# Side-chain replacements in a nanobody against a STAS domain protein

The target is a STAS domain-containing protein from an unclassified gammaproteobacterium.

Target sequence: MTEGKTADAADDGGGGRLVLPESLTIGEVGNYHEVLVRHLDRQSEVHIDGQALEVVDGAGMQLLLAFVKDAVSRSLPVNWIGASPRLLGSARQLGVSSAMQLDQLQNTH

The binder is a nanobody of 114 residues. Both chains are numbered sequentially, so the usual antibody numbering does not apply.

Starting nanobody: DVQLQESGGGLVQAGGSLRLSCAASGSILSFLNIGWWRQAPGKEREFVARIYNGESTDLADSVKGRFTISIDSAENTLALQMNRLKPEDTAVYYCFANSEGNYWGQGTQVTVSS

A model of the two together, with the target as the first chain:
């Protein structure tokens, strides 16, 4: 397991903050799926920091989309702290920016 | 553009009751998920109660049996009936809805004195 060294979502202080890794691709999504599900079981506001995400593929994007949809289905607030240009670009290209609630970063101030 | 406004907060003695209301700028039945969160001084905002699809309800363990959440279609409001209040229930209570984004009210203060 390569995740124990870095600050993954489960280790980010426990305050409902989820820090996305630098890479989220087909090789990593299985590990992060479990982390994301456990995060939602806390019934806390979800704060997602996607500023570090530099490498993401279709599997990674589908995982993030499913996570946000699950949080919404549980009536949990989803708050994006930030998102990398790669994340925003990938979401736009796939047409999922609104579904992932990334539009909240537009005109945040 | 969704606007939510809470009302009904105030000061109440322990053991008392209070009813909070949340008015929405559009039909409240149009929200897929709507509910109440609260924030005590120095603490993170925490879940209190929610309604899914206008029907199913869920309450935090700390308020089960004491609080009831409902939608009043005639008034177009979300309500939180709070019974047997405890000092630990003291907080600002926020109405929350989400769909494409997060929508919060400004909050209403509830203070429970011992």
């Amino acid at each position: 397991m390569t995740e124990g060294k870095t600050a993954d979502a489960a280790d980010d202080g426990g305050g409902g903050r989820l820090v996305l890794p630098e890479s989220l691709t087909i090789g990593e999504v299985g590990n992060y799926h479990e982390v994301l599900v456990r995060h939602l079981d806390r019934q806390s506001e979800v704060h997602i920091d996607g500023q570090a995400l530099e490498v993401v593929d279709g599997a990674g994007m589908q995982l993030l989309l499913a996570f946000v949809k699950d949080a919404v289905s549980r009536s949990l607030p989803v708050n994006w702290i930030g998102a990398s240009p790669r994340l925003l670009g990938s979401a736009r290209q796939l047409g999922v920016s609104s579904a992932m609630q990334l539009d909240q970063l537009q005109n945040t101030h | 553009d969704v606007q939510l406004q809470e009302s009904g907060g105030g000061l109440v003695q322990a053991g008392g009751s209070l009813r909070l209301s949340c008015a929405a700028s559009g039909s409240i039945l149009s929200f897929l998920n709507i509910g109440w969160w609260r924030q005590a001084p120095g603490k993170e905002r925490e879940f209190v109660a929610r309604i899914y699809n206008g029907e199913s309800t869920d309450l935090a363990d700390s308020v089960k049996g004491r609080f009831t959440i409902s939608i009043d279609s005639a008034e177009n409001t979300l309500a939180l009936q709070m019974n047997r209040l405890k000092p630990e229930d003291t907080a600002v209570y926020y109405c929350f809805a989400n769909s494409e984004g997060n929508y919060w009210g400004q909050g209403t203060q509830v203070t429970v004195s011992s």

The site centres on a stretch where the target leaves a helix (V72 to R74), crosses a loop (S75 to P77) and enters a strand at V78. Loop residues G15 and E45 extend the surface. All structures and outcomes here come from prediction, so any effect on binding is an estimate with no measurement behind it.

At the start, the nanobody's W37, F96, N102 and W104 gather around target P77. Its framework R45 forms a salt bridge with target E45, while N33 in CDR1 and R50 in CDR2 hydrogen-bond to the backbone of target V72 and R74, respectively. Each design makes one replacement in the parent, the best design so far, and is compared with it.

## N102Y

N102Y ranks far worse than the parent. In CDR3, the asparagine rests against target P77 and hydrogen-bonds to the backbone of target V78. With tyrosine there is no reliable docking, perhaps because the large ring cannot present a polar group in the same place.

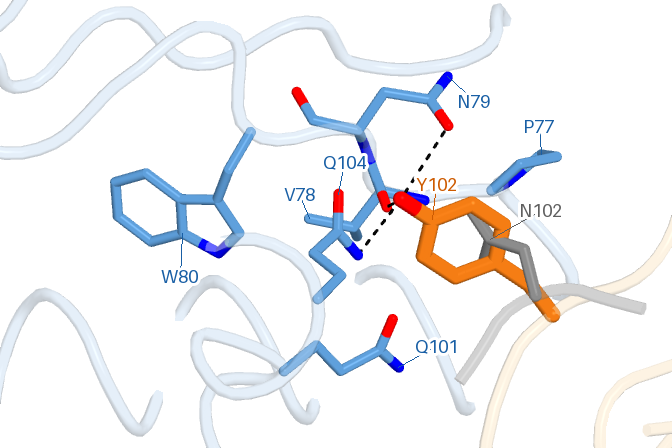
N102Y, with the old side chain in gray, the new one in orange and target residues, including P77 and V78, in blue. Each close-up shows one of several predicted models, with close polar atoms joined by dashes; the discussion ignores those that don't recur across predictions.

## F96I

F96I also ranks far worse. The phenylalanine, at the base of CDR3, lies against target P77, and the isoleucine version yields no trustworthy complex. Proline stacks well on aromatic faces, which a branched aliphatic side chain cannot supply.

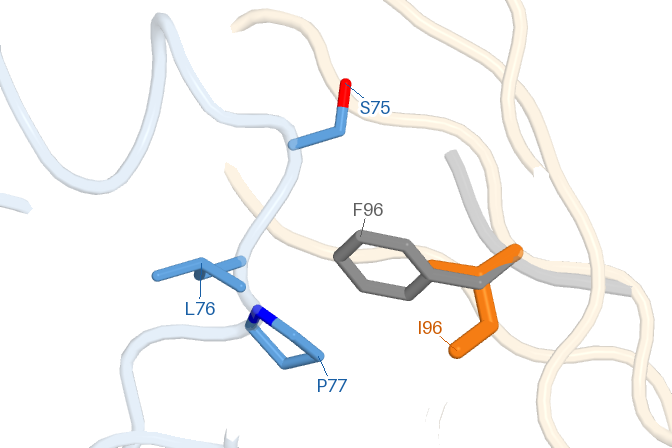
F96I laid onto the parent's pose, beside target S75, L76 and P77.

## N102S

With N102S the design ranks worse. Serine gives up the contacts with target P77 and V78 and bonds instead to target Q101, through both backbone and side chain. The new bonds apparently do not repay the loss.

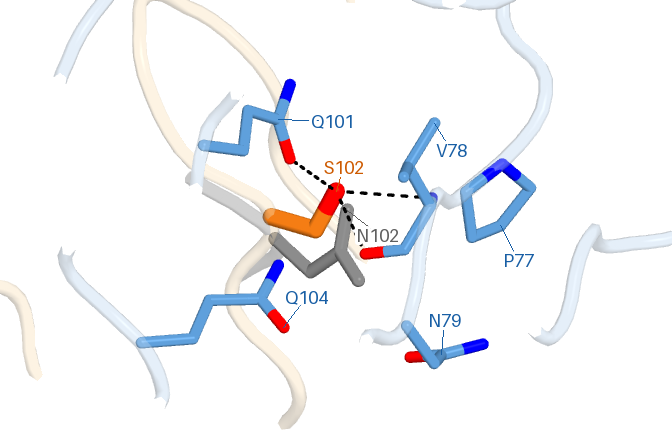
N102S near target P77, V78 and Q101.

## S99R

S99R ranks about level with the parent, which stays. This CDR3 serine only grazes target V72, and arginine adds just a glancing contact with target Q101. The bond from nanobody N33 to target S75 disappears at no evident cost.

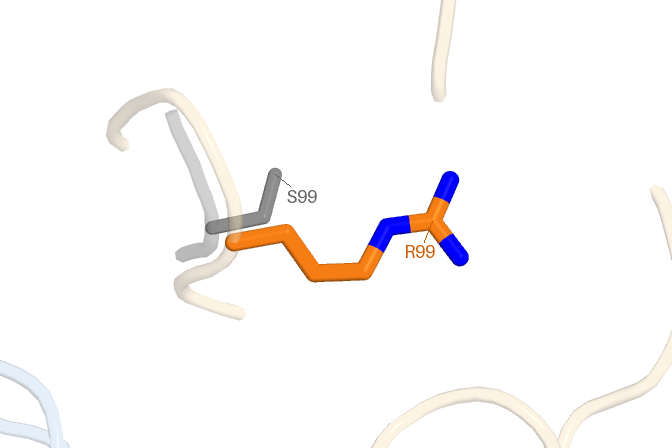
S99R, with no target residue close enough to be drawn.

## N102H

N102H ranks far worse, and the complex is no longer placed with confidence. Histidine can form hydrogen bonds, but its rigid ring presumably cannot reproduce the asparagine's approach to the backbone of target V78.

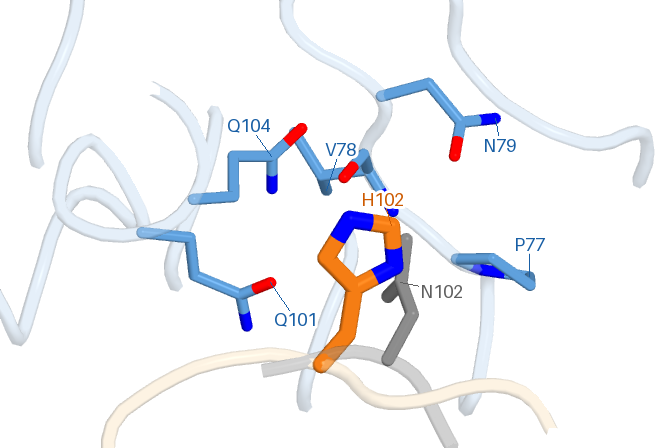
N102H near target P77, V78 and N79.

## N102A

Alanine at the same position, N102A, ranks far worse too, again without a dependable pose. A methyl group cannot bond to target V78, and it is unlikely to crowd anything, so excess bulk is not the whole story here.

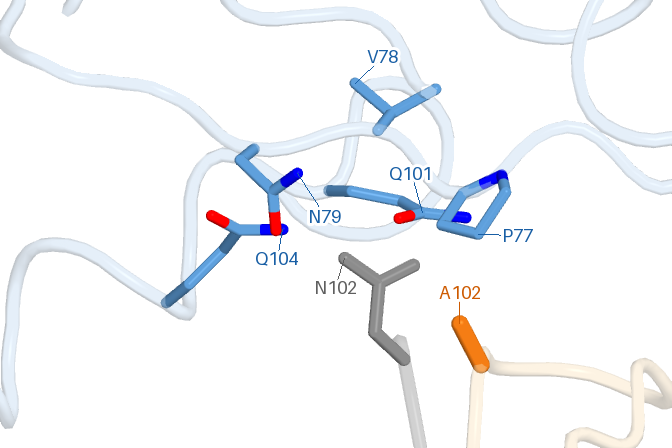
N102A near target P77, V78 and Q101.

## N102M

The N102M design ranks far worse and has no convincing docked arrangement. Methionine is flexible and could in principle cover target P77, but it lacks the amide that bonds to V78. Nonpolar contact alone seems insufficient.

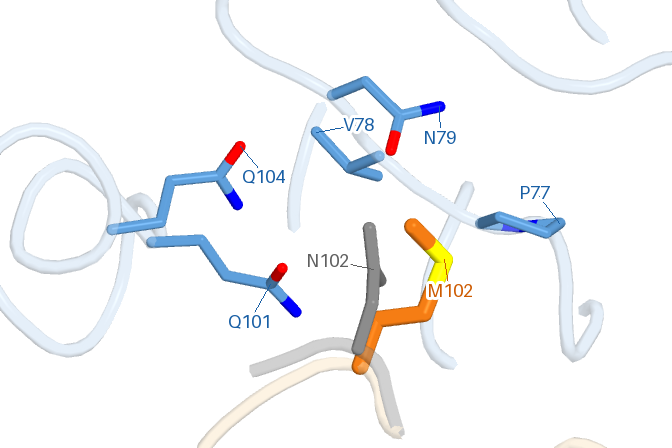
N102M laid onto the parent's pose, near target P77 and V78.

## N102Q

N102Q ranks better and becomes the parent. Glutamine keeps the bond to the target V78 backbone and packs against P77, V78 and Q101. The likely explanation is that it preserves the amide while adding a methylene of reach.

Other nanobody residues gain as well: L32 settles against target V72, R50 bonds to target Q43, and Y52 bonds to the backbone of target R74.

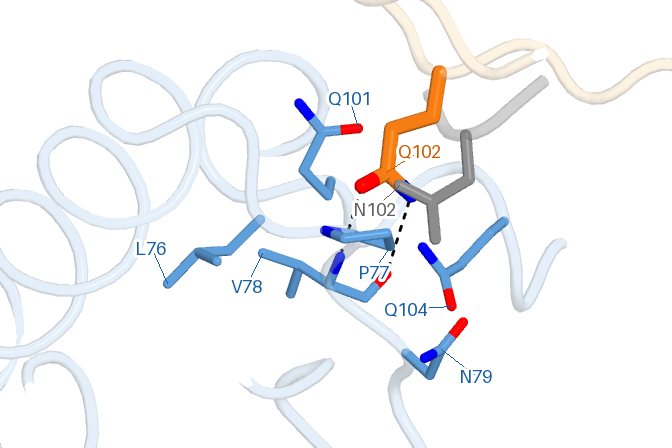
N102Q near target P77, V78 and Q101.

## E100Q

E100Q leaves the ranking essentially unchanged and is not kept. The CDR3 glutamate brushes target S98 and Q101, and glutamine brushes only Q101. In this parent, the negative charge appears to matter little.

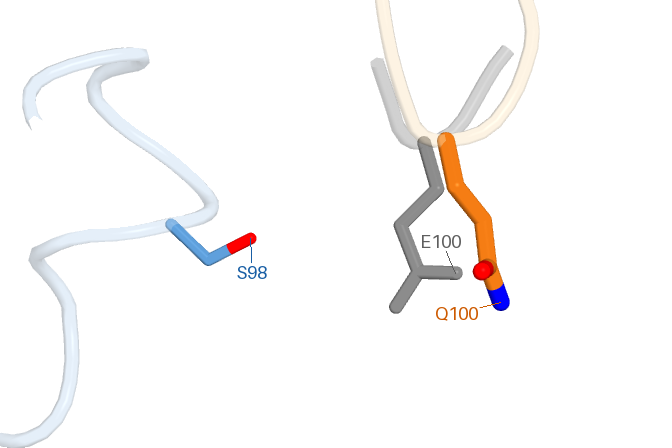
E100Q beside target S98.

## D58H

D58H ranks worse. Neither side chain at this CDR2 position holds a lasting contact with the target, so the effect is probably indirect. Nanobody R50 loses its bond to target Q43, N33 its bond to S75, and L32 its packing on V72. The aspartate may help orient R50.

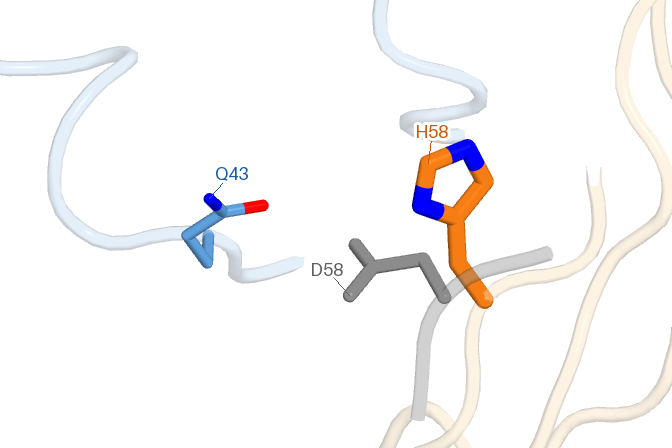
D58H near target Q43.

## G101K

G101K ranks better, and the parent now carries G101K+N102Q. The CDR3 glycine just touches target Q101, whereas lysine makes no persistent contact. Nanobody L32 also loses its packing on target V72, and N33 and R50 lose a bond and a packing contact, respectively, with target S75.

These changes do not explain the gain. One possibility is that replacing glycine restricts the loop to a useful shape.

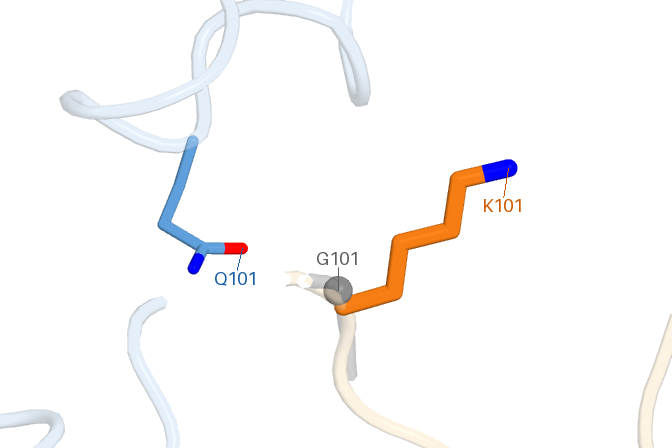
G101K near target Q101.

## L32E

L32E ranks worse. The CDR1 leucine skims target V72 and S73, and glutamate skims only V72. Contacts with target S75 and P77 return elsewhere, but two CDR3 hydrogen bonds present in the parent go: nanobody N98 to the target V72 backbone, and the backbone of nanobody E100 to target Q101. Those losses may outweigh the gains.

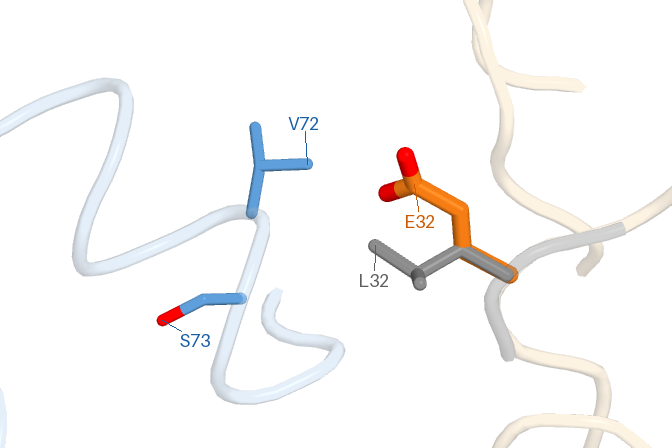
L32E beside target V72 and S73.

## N98F

Phenylalanine in CDR3, N98F, ranks worse. The ring packs against target V72 but gives up the asparagine's bond to that backbone, and nanobody E100 loses its bond to target Q101. Extra packing by nanobody R50 and Q102 does not compensate, which suggests that the polar contact is worth more.

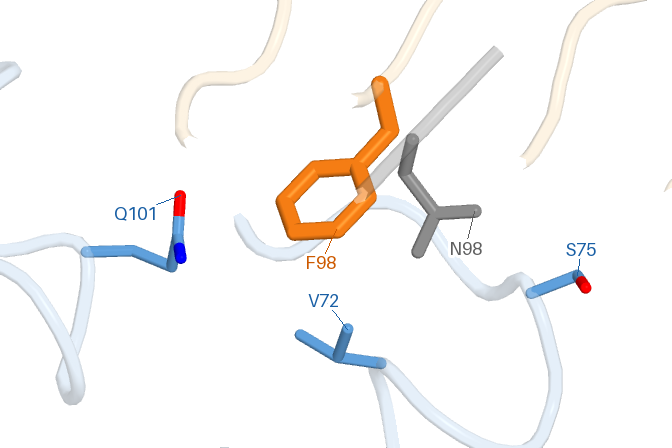
N98F near target V72, S75 and Q101.

## E100S

E100S ranks far worse. The glutamate's backbone bonds to target Q101, whereas serine scarcely reaches it. Nanobody N98 also loses its bond to target V72, though contacts with target G14 and S75 appear. Since glutamine was tolerated in the earlier parent, side-chain length may matter more than charge in holding this loop.

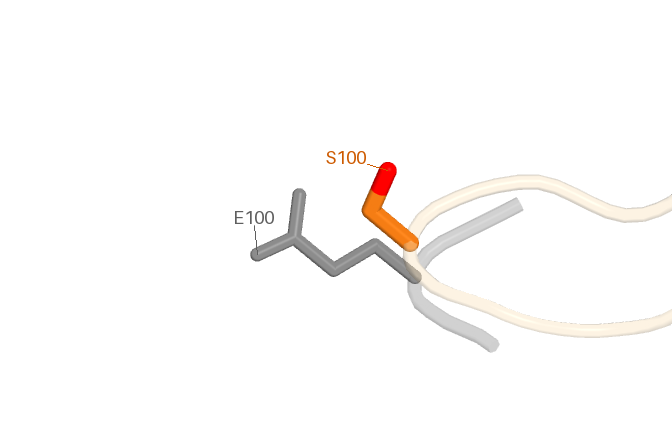
E100S, with no target residue near enough to be drawn.

## D58F

The D58F design ranks worse. The aspartate now lies at the fringe of target Q43, and phenylalanine makes no stable contact. Nanobody R50 gains packing on target S75 but loses its Q43 bond, as it did with histidine, and Y52 lets go of target R74. This again suggests that D58 supports its CDR2 neighbours.

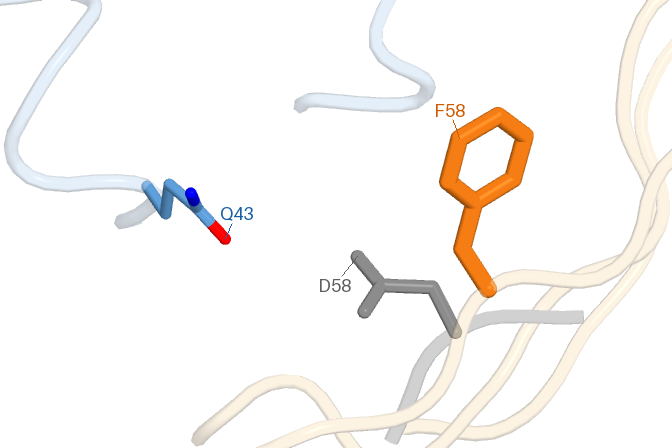
D58F near target Q43.

## N98T

N98T ranks far worse. Threonine only brushes target V72, where asparagine bonded to the backbone, and nanobody Y52 loses its bond to target R74. R50 picks up packing on target S75, but the hydroxyl at 98 is probably too short to stand in for the amide.

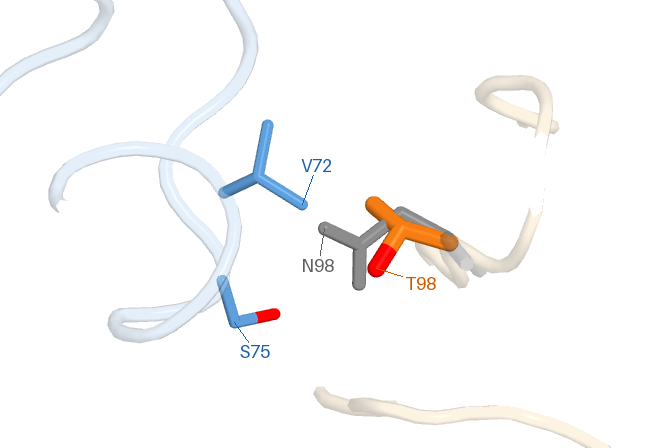
N98T near target V72 and S75.

## F96N

With F96N the ranking is far worse and no credible pose emerges. A small polar amide replaces the ring that lay on target P77, presumably leaving the proline poorly covered.

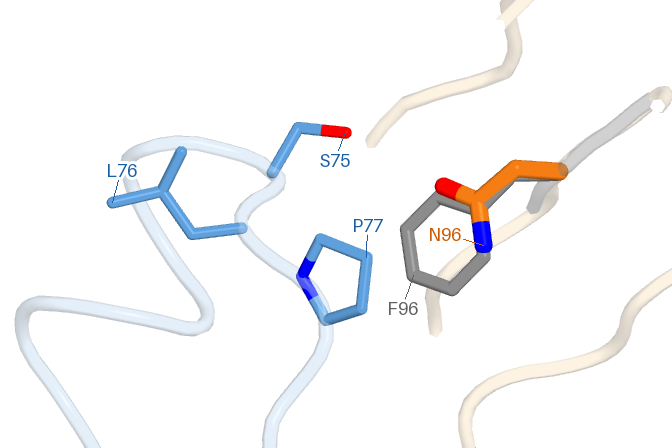
F96N laid onto the parent's pose, beside target S75, L76 and P77.

## F96L

F96L likewise ranks far worse, with no confidently docked complex. Leucine is hydrophobic, yet does no better than isoleucine or asparagine. The contact with target P77 seems to need the size or flat face of the ring.

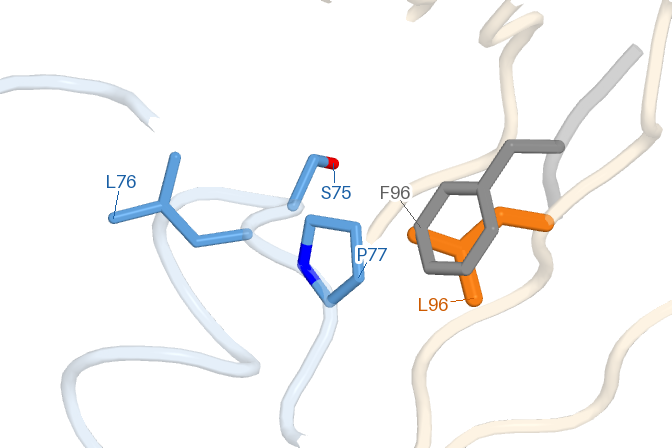
F96L beside target S75, L76 and P77.

## N98S

N98S ranks far worse. Like threonine, serine makes only slight contact with target V72 and loses the backbone bond. Nanobody R50 releases target Q43 and Y52 releases R74, despite renewed contacts with target S75 and P77. Phenylalanine may have cost less here because it at least packs on V72.

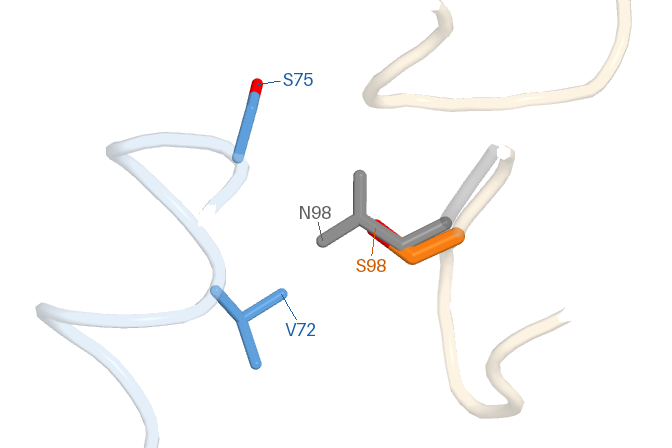
N98S near target V72 and S75.

## The resulting design

The best design is G101K+N102Q. It ranks far better than the starting nanobody, and its interface is predicted with confidence.

Final sequence: DVQLQESGGGLVQAGGSLRLSCAASGSILSFLNIGWWRQAPGKEREFVARIYNGESTDLADSVKGRFTISIDSAENTLALQMNRLKPEDTAVYYCFANSEKQYWGQGTQVTVSS

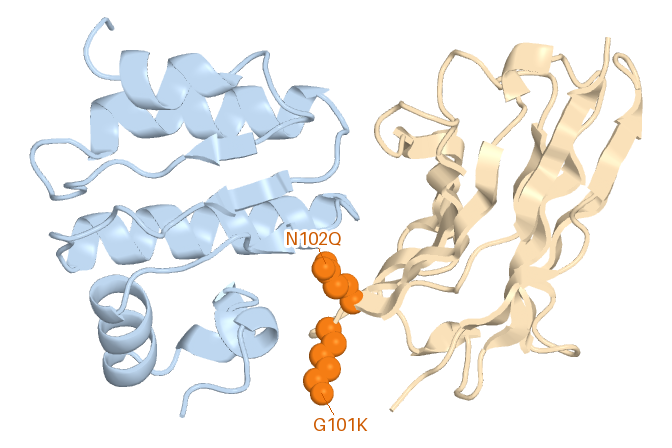
The whole final complex, with the target in pale blue, the nanobody in pale orange and the side chains changed from the start as orange spheres.

## What this target wants

The predictions favor aromatic cover for target P77, supplied by nanobody W37, F96 and W104. Of these, only F96 was varied, and none of its replacements gives a reliable complex. The two tryptophans also pack on target E45, which pairs with nanobody R45, while nanobody E44 meets target G15.

On either side of the proline, the modelled interface relies on polar side chains that reach the target's backbone. Nanobody 102 does best with an amide for target V78, glutamine ahead of asparagine, and nanobody 98 with asparagine for target V72. Nanobody N33 also bonds to the V72 backbone, and R50 and Y52 to that of R74, though these were not varied.

Positions with little side-chain contact count too. In the nanobody, the predictions favor lysine over glycine at 101, a long polar side chain at 100, aspartate at 58 and leucine over glutamate at 32, while 99 tolerates arginine. They argue against removing the ring at 96, trading the amides at 98 and 102 for small, aromatic or nonpolar side chains, shortening 100 to serine, or putting a ring at 58. Added contacts with target S75 are a poor guide, since they repeatedly appear in designs that rank worse.